The target was a lipocalin/cytosolic fatty-acid binding domain-containing protein from Bacteroidota.

Target sequence: MKSFSITLFIMLSLIACSPTTKLPTVSELDITKYAGTWYEIARFNHRFEKDLECVTATYTLLENGKIEVLNKGHLIADNTKIKEIVGKAWVADVEFPGQLKVQFFWPFAAPYYVFYLDSNYQTALVGTPSRGYFWMLSKTPTIEETTYNQLVEIAKQNGFDTSKLSKVKQNCK

Starting nanobody, numbered sequentially along the chain: EVQLVESGGGLVQAGESLRLSCAASGSIADFLAAGWYRQPPGKQREGVAAINLDDETGYAESVKGRFAISKANAKNTVYLQMNSLRPEDTAVYYCKVRKGLSDYWGQGTQVTVSS

Here is the predicted structure of the unmutated complex.
Amino acid sequence: MKSFSITLFIMLSLIACSPTTKLPTVSELDITKYAGTWYEIARFNHRFEKDLECVTATYTLLENGKIEVLNKGHLIADNTKIKEIVGKAWVADVEFPGQLKVQFFWPFAAPYYVFYLDSNYQTALVGTPSRGYFWMLSKTPTIEETTYNQLVEIAKQNGFDTSKLSKVKQNCK
Amino acid sequence: EVQLVESGGGLVQAGESLRLSCAASGSIADFLAAGWYRQPPGKQREGVAAINLDDETGYAESVKGRFAISKANAKNTVYLQMNSLRPEDTAVYYCKVRKGLSDYWGQGTQVTVSS
Repeated sequence: MKSFSITLFIMLSLIACSPTTKLPTVSELDITKYAGTWYEIARFNHRFEKDLECVTATYTLLENGKIEVLNKGHLIADNTKIKEIVGKAWVADVEFPGQLKVQFFWPFAAPYYVFYLDSNYQTALVGTPSRGYFWMLSKTPTIEETTYNQLVEIAKQNGFDTSKLSKVKQNCK
Repeated sequence: EVQLVESGGGLVQAGESLRLSCAASGSIADFLAAGWYRQPPGKQREGVAAINLDDETGYAESVKGRFAISKANAKNTVYLQMNSLRPEDTAVYYCKVRKGLSDYWGQGTQVTVSS
């Protein structure tokens, strides 16, 4: 008779409310090159954007070193109707130039983390440390499918749930 | 479009309380944020208090501990409770809300605090 001794030591674990893994951000970001109009190619849908298409973000560097943000979108239900909102953005810590704050409604500011930016400033991936918000941005309204797929893989490797992605139409008048 | 109507302003003595109301023309359950701003005589408009969809609140430093923002979704109304009023709180008070990408303002209500 073989006796098998089972010592059960249950590894407990509560993973207590640990912080989300740090989201690495770009180590350099030249605001003068980042300025201008970016097209939203894909996103995680949230209440403030879910009914919009042809979404753009326009960034303008201000004299005080802050950035004016103009977000614009067309209603999906009636593409002739345009919604716009103005906010501001700034780099909260100069040691982390890819970690911005964006504010559209005082006093609430949200993180704006640039975790990917190509060397020609043509495509960018932006998200939050929680990975709950995500934007794929381009200086052009369309991008090549291979570029899109590479950007999706970068987002996945950085802990974003890419099953939540929604492509945004950019063929408005 | 959202229409907002503020009420509850008036003339009070220092140390008294007022409650402002901001009635919305539709459901406030969809609002991403709502807040109160004020414009003192001869000064620029400034933020006072705000509440977001998650019921997080924020206040100007000058009103912390005296003012409280709240909302009642069933009444489509945002409130500002103003306690321990001071002459420096004298201003026109404006309600502001965010729905989708748009912000909407009320027309304002006067609050005057005499010493």

Every structure and outcome here was predicted computationally, and none was tested in an experiment.

## Variant 1: K96R

We begin in the binder's CDR3 with K96R, which left predicted affinity essentially unchanged. Lys96 had rested against the target's Phe105. Arginine kept that contact and added a hydrogen bond to the backbone of target Phe104, but binder Leu101 lost its contact with target Ile85. Perhaps the gain and the loss cancelled. The starting design remained the current lead.

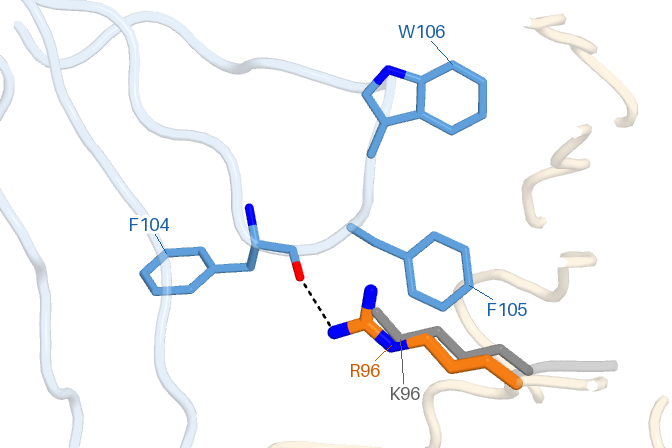
K96R beside target Phe104, Phe105 and Trp106, with the old side chain in gray, the new one in orange and target residues in blue. Only one of the repeated predictions is pictured each time, with dashes for its possible hydrogen bonds; the discussion ignores those that don't recur across predictions.

## Variant 2: G35Y

With G35Y, in CDR1, predicted affinity decreased. Glycine had only grazed target Phe105, whereas tyrosine lay against target Trp106 and hydrogen-bonded to its backbone. But notice the cost elsewhere. Although binder Ala50 picked up target Pro107, both it and binder Ala33 lost Phe105, and binder Ala60 lost Trp106. The large ring probably made room for itself by disturbing its neighbors' fit.

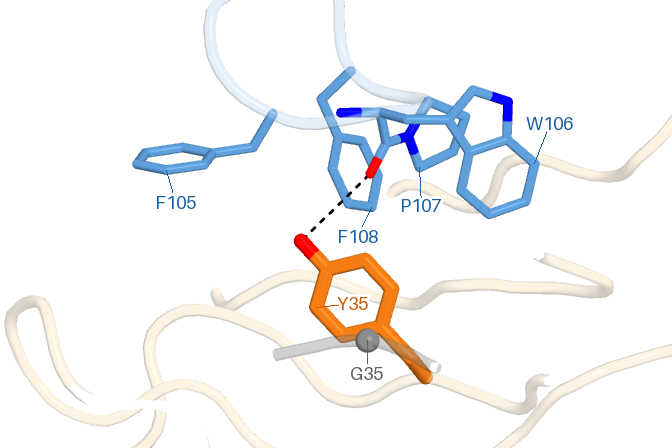
G35Y with target Phe105, Trp106, Pro107 and Phe108.

## Variant 3: G58T

The CDR2 replacement G58T was strongly disfavored by the calculation. Gly58 had sat just within reach of target Pro107 and Phe108. With threonine, the binder could not be placed reliably, so there were no new contacts to interpret. The site may have had little room for a side chain, or needed a backbone shape that glycine adopts easily.

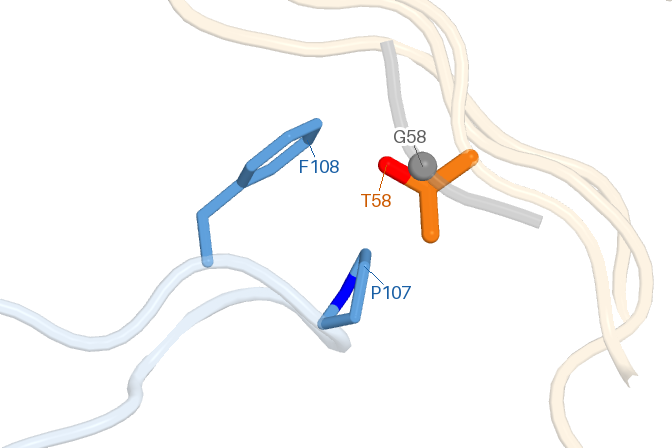
G58T with target Pro107 and Phe108.

## Variant 4: D30Y

Back in CDR1, D30Y made no appreciable difference to predicted affinity. Neither aspartate nor tyrosine touched the target consistently, which would explain why trading a charge for an aromatic ring mattered so little.

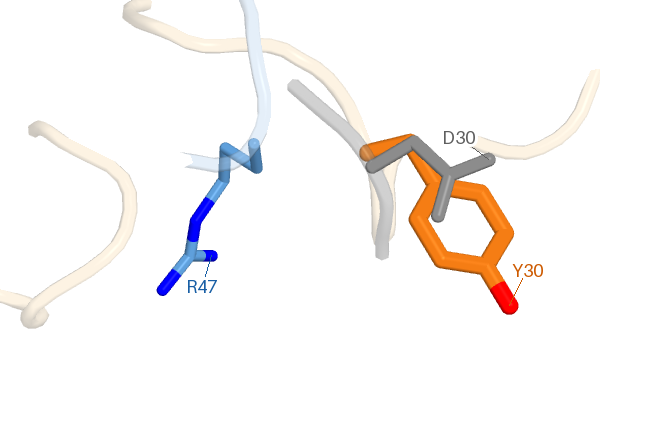
D30Y with target Arg47.

## Variant 5: A50Y

A50Y, in CDR2, decreased predicted affinity sharply. Alanine's methyl group had nestled against target Phe105 and Phe108, and the tyrosine variant gave no dependable model of the complex. The likely reading is that the target already supplied the bulk here, leaving no space for another ring.

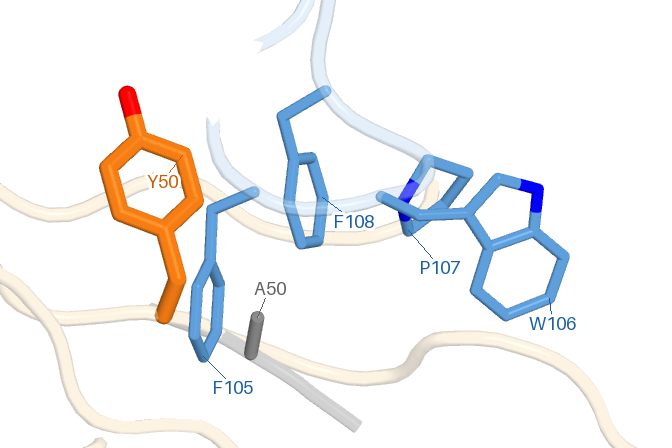
A50Y with the target loop from Phe105 to Phe108.

## Variant 6: I51F

One position along, I51F was neither favored nor disfavored by the calculation. Isoleucine and phenylalanine both merely brushed target Phe108, so the larger hydrophobic side chain apparently found nothing more to cover.

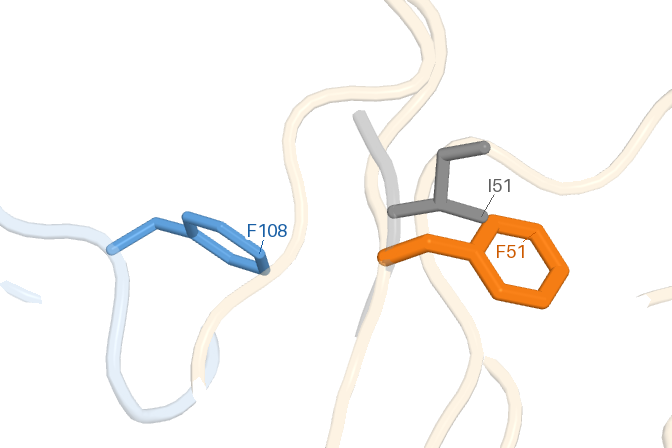
I51F with target Phe108.

## Variant 7: G58D

The replacement G58D, in CDR2, decreased predicted affinity. Aspartate made fuller contact with target Pro107 than glycine had, but binder Ala50 came away from target Phe105. The penalty was milder than with threonine. Still, a neutral side chain and a charged one had now both lost to glycine, suggesting that space or backbone shape mattered more than charge. The starting design was still the current lead.

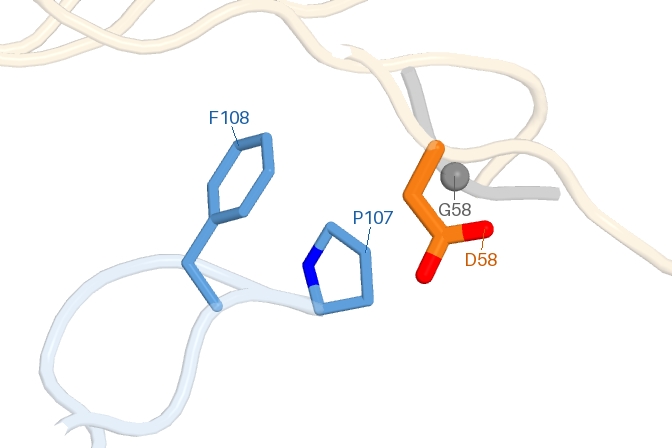
G58D with target Pro107 and Phe108.

## Variant 8: L101F

In CDR3, L101F increased predicted affinity, and this variant became the current lead. Leucine had reached the target's Lys83 and Ile85. Phenylalanine kept both and extended to the target's loop residues Phe48, Glu49 and Leu52, and to its strand residues Asn71, Lys72 and Glu84.

Why would a ring suit a site with so many polar residues? Lysine and glutamate have hydrocarbon stretches of their own, and together with Phe48, Leu52 and Ile85 these plausibly formed a surface that a broad, flat side chain covered better than leucine did.

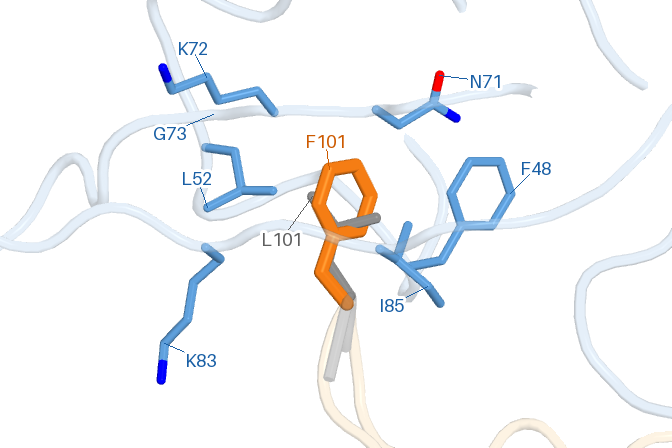
L101F among target Phe48, Leu52, Asn71, Lys72, Lys83 and Ile85.

## Variant 9: N52T

Adding N52T to the current lead left predicted affinity about where it was. At this CDR2 position, threonine leaned on target Phe108 just as asparagine had. Elsewhere, a hydrogen bond from the backbone of binder Ala29 to target Arg47 disappeared, with no evident net cost. Asn52 was retained.

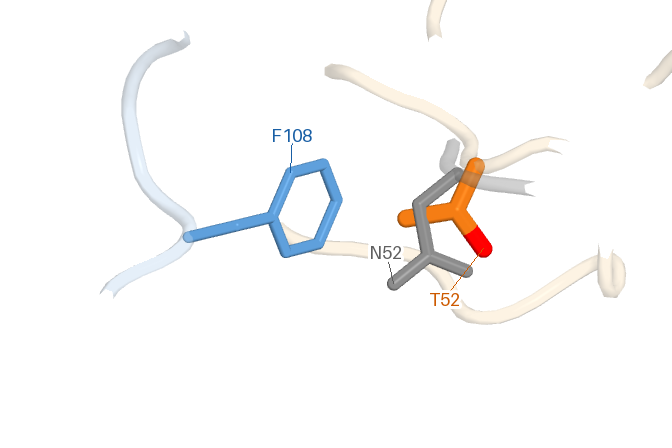
N52T with target Phe108.

## Variant 10: A50P

A50P, in CDR2, was heavily disfavored by the calculation. Proline kept alanine's contacts with target Phe105 and Phe108 and even added Trp106 and Pro107, so the contacts alone did not explain the result. Proline restricts the backbone and lacks an amide hydrogen, and it may have strained the binder's local structure. Taken with the tyrosine variant, this pointed to a need for a small residue that leaves the backbone undisturbed.

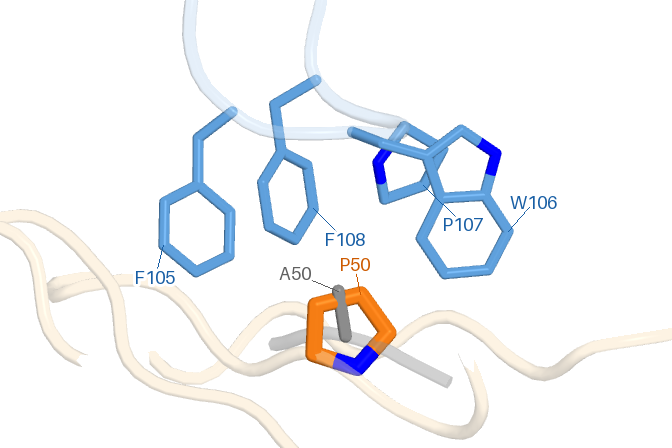
A50P with target Phe105, Trp106, Pro107 and Phe108.

## Variant 11: D103F

The CDR3 replacement D103F brought a large increase in predicted affinity. Aspartate had only skimmed target Phe105, whereas phenylalanine settled against target Ile85, Phe104 and Phe105. Binder Ala33 also gained contact with target Phe108, while binder Arg98 lost its hydrogen bond to the Phe104 backbone.

A carboxylate is costly to take out of water and offers little to a hydrophobic patch. Covering that patch with a ring seems to have far outweighed the lost hydrogen bond. The current lead now carried L101F and D103F.

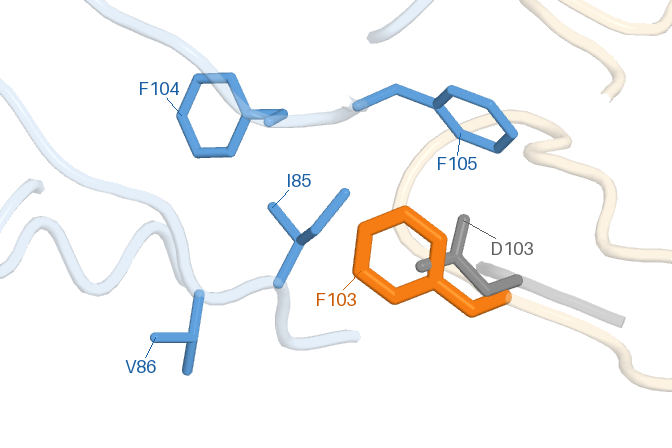
D103F with target Ile85, Val86, Phe104 and Phe105.

## Variant 12: Y59K

With Y59K, in CDR2, predicted affinity held steady. Tyrosine and lysine each made only glancing contact with target Trp106, so neither the ring nor the charge appeared to contribute much. The current lead kept its tyrosine.

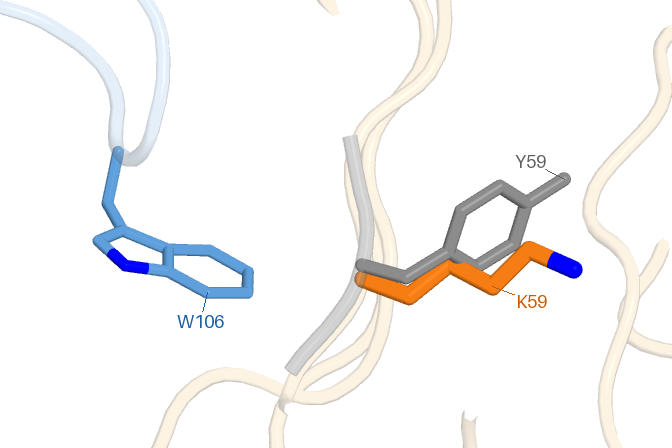
Y59K with target Trp106.

## Variant 13: R98M

R98M, in CDR3, was favored by the calculation. Arginine had lain against target Ile85, Phe104 and Phe105, and methionine preserved those contacts while also reaching target Phe48. Remember that arginine had already lost its hydrogen bond when Phe103 came in. That probably left a poorly compensated charge in hydrophobic surroundings, where a flexible, nonpolar side chain was a better match. R98M joined L101F and D103F in the current lead.

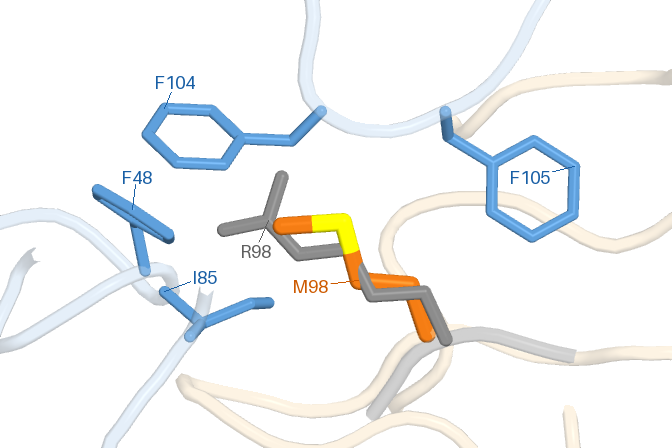
R98M with target Phe48, Ile85, Phe104 and Phe105.

## Variant 14: L32I

The CDR1 replacement L32I had little effect on predicted affinity and was not carried forward. Leucine had touched target Arg47 and Phe48, while isoleucine, which branches closer to the backbone, reached only Arg47. This particular contact with Phe48 therefore seemed dispensable.

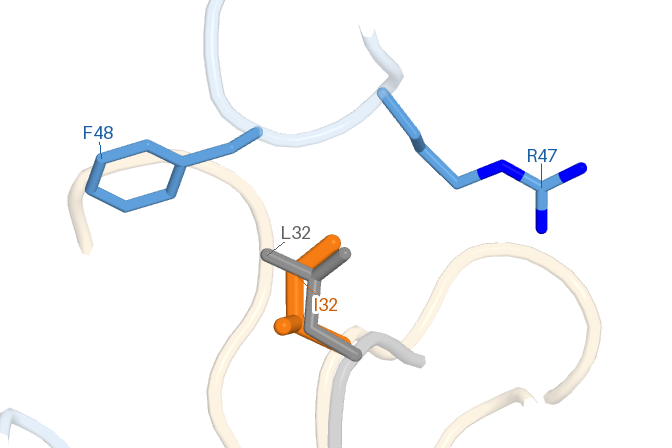
L32I with target Arg47 and Phe48.

## Variant 15: F101N

Returning to CDR3, F101N decreased predicted affinity. In the current lead, Phe101 had spanned target Phe48, Glu49, Leu52, Val55, Asn71, Lys72, Lys83 and Ile85. Asparagine held on to only Leu52 and Ile85. Both nonpolar leucine and polar asparagine had thus fallen short of phenylalanine, supporting the idea that this site rewarded a broad hydrophobic surface. Phe101 stayed.

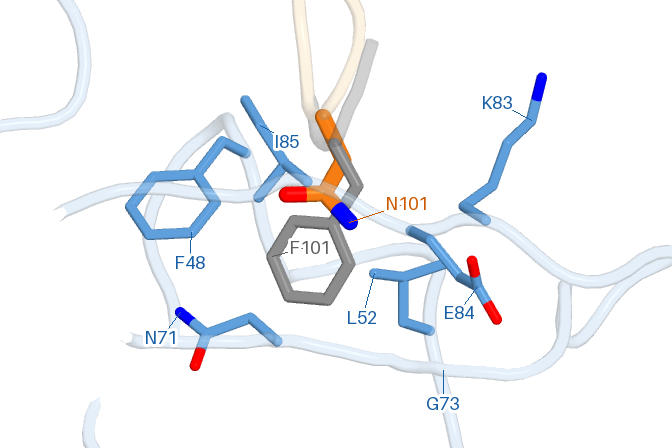
F101N among target Phe48, Leu52, Asn71, Lys83, Glu84 and Ile85.

## Variant 16: Y59A

Y59A, in CDR2, left predicted affinity much the same, and the current lead stood. Alanine, like tyrosine, scarcely met target Trp106. Aromatic, charged and small side chains had all performed alike here, as one would expect at the edge of an interface.

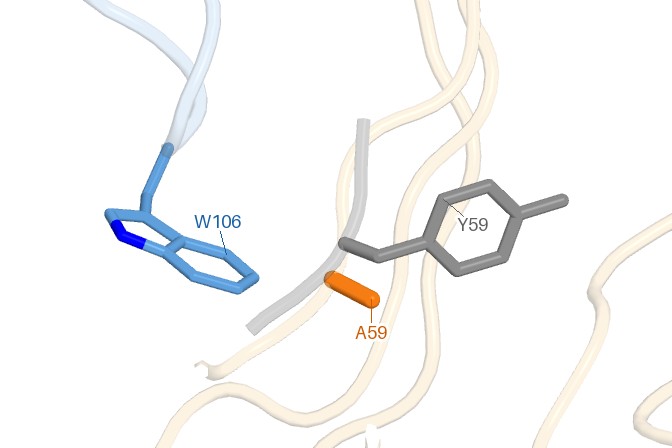
Y59A with target Trp106.

## What the target wanted

The best design overall carried R98M, L101F and D103F. Its predicted affinity was far higher than that of the starting nanobody, and its interface was modelled with confidence.

Final sequence: EVQLVESGGGLVQAGESLRLSCAASGSIADFLAAGWYRQPPGKQREGVAAINLDDETGYAESVKGRFAISKANAKNTVYLQMNSLRPEDTAVYYCKVMKGFSFYWGQGTQVTVSS

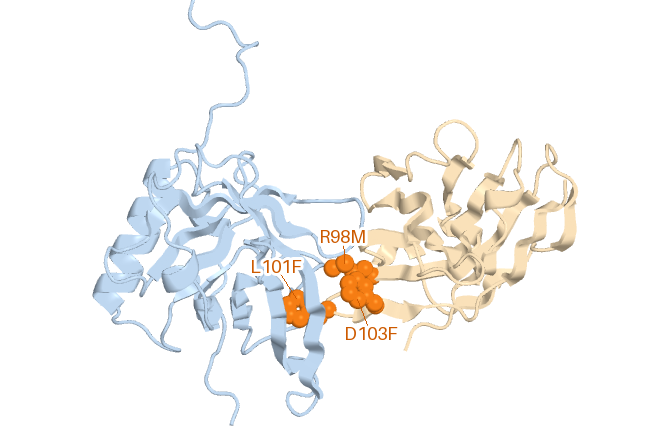
The whole final complex, with the target in pale blue, the binder in pale orange and the side chains from R98M, L101F and D103F as orange spheres.

So what should you take away? Above all, the predictions favored hydrophobic CDR3 side chains over the target surface around Phe48, Ile85, Phe104 and Phe105. That meant a broad aromatic ring at binder position 101, another at 103 and, with those in place, a flexible nonpolar chain at 98.

Opposite the target's bulky loop from Phe105 to Phe108, they favored keeping the binder's Gly35, Ala50 and Gly58 small. Binder Ala33, Asn52, Ala60 and Lys96 also lined that loop, with threonine tolerated at 52 and arginine at 96, while binder Ala29, Leu32 and Leu53 met target Arg47. Replacements at the peripheral binder positions 30, 51 and 59 changed little.

The choices to avoid, according to the calculation, were tyrosine at 35, tyrosine or proline at 50, threonine or aspartate at 58, and a small polar residue such as asparagine at 101. A new contact or hydrogen bond was not enough by itself: predicted affinity increased when the binder covered more hydrophobic surface while leaving room for the target's own rings.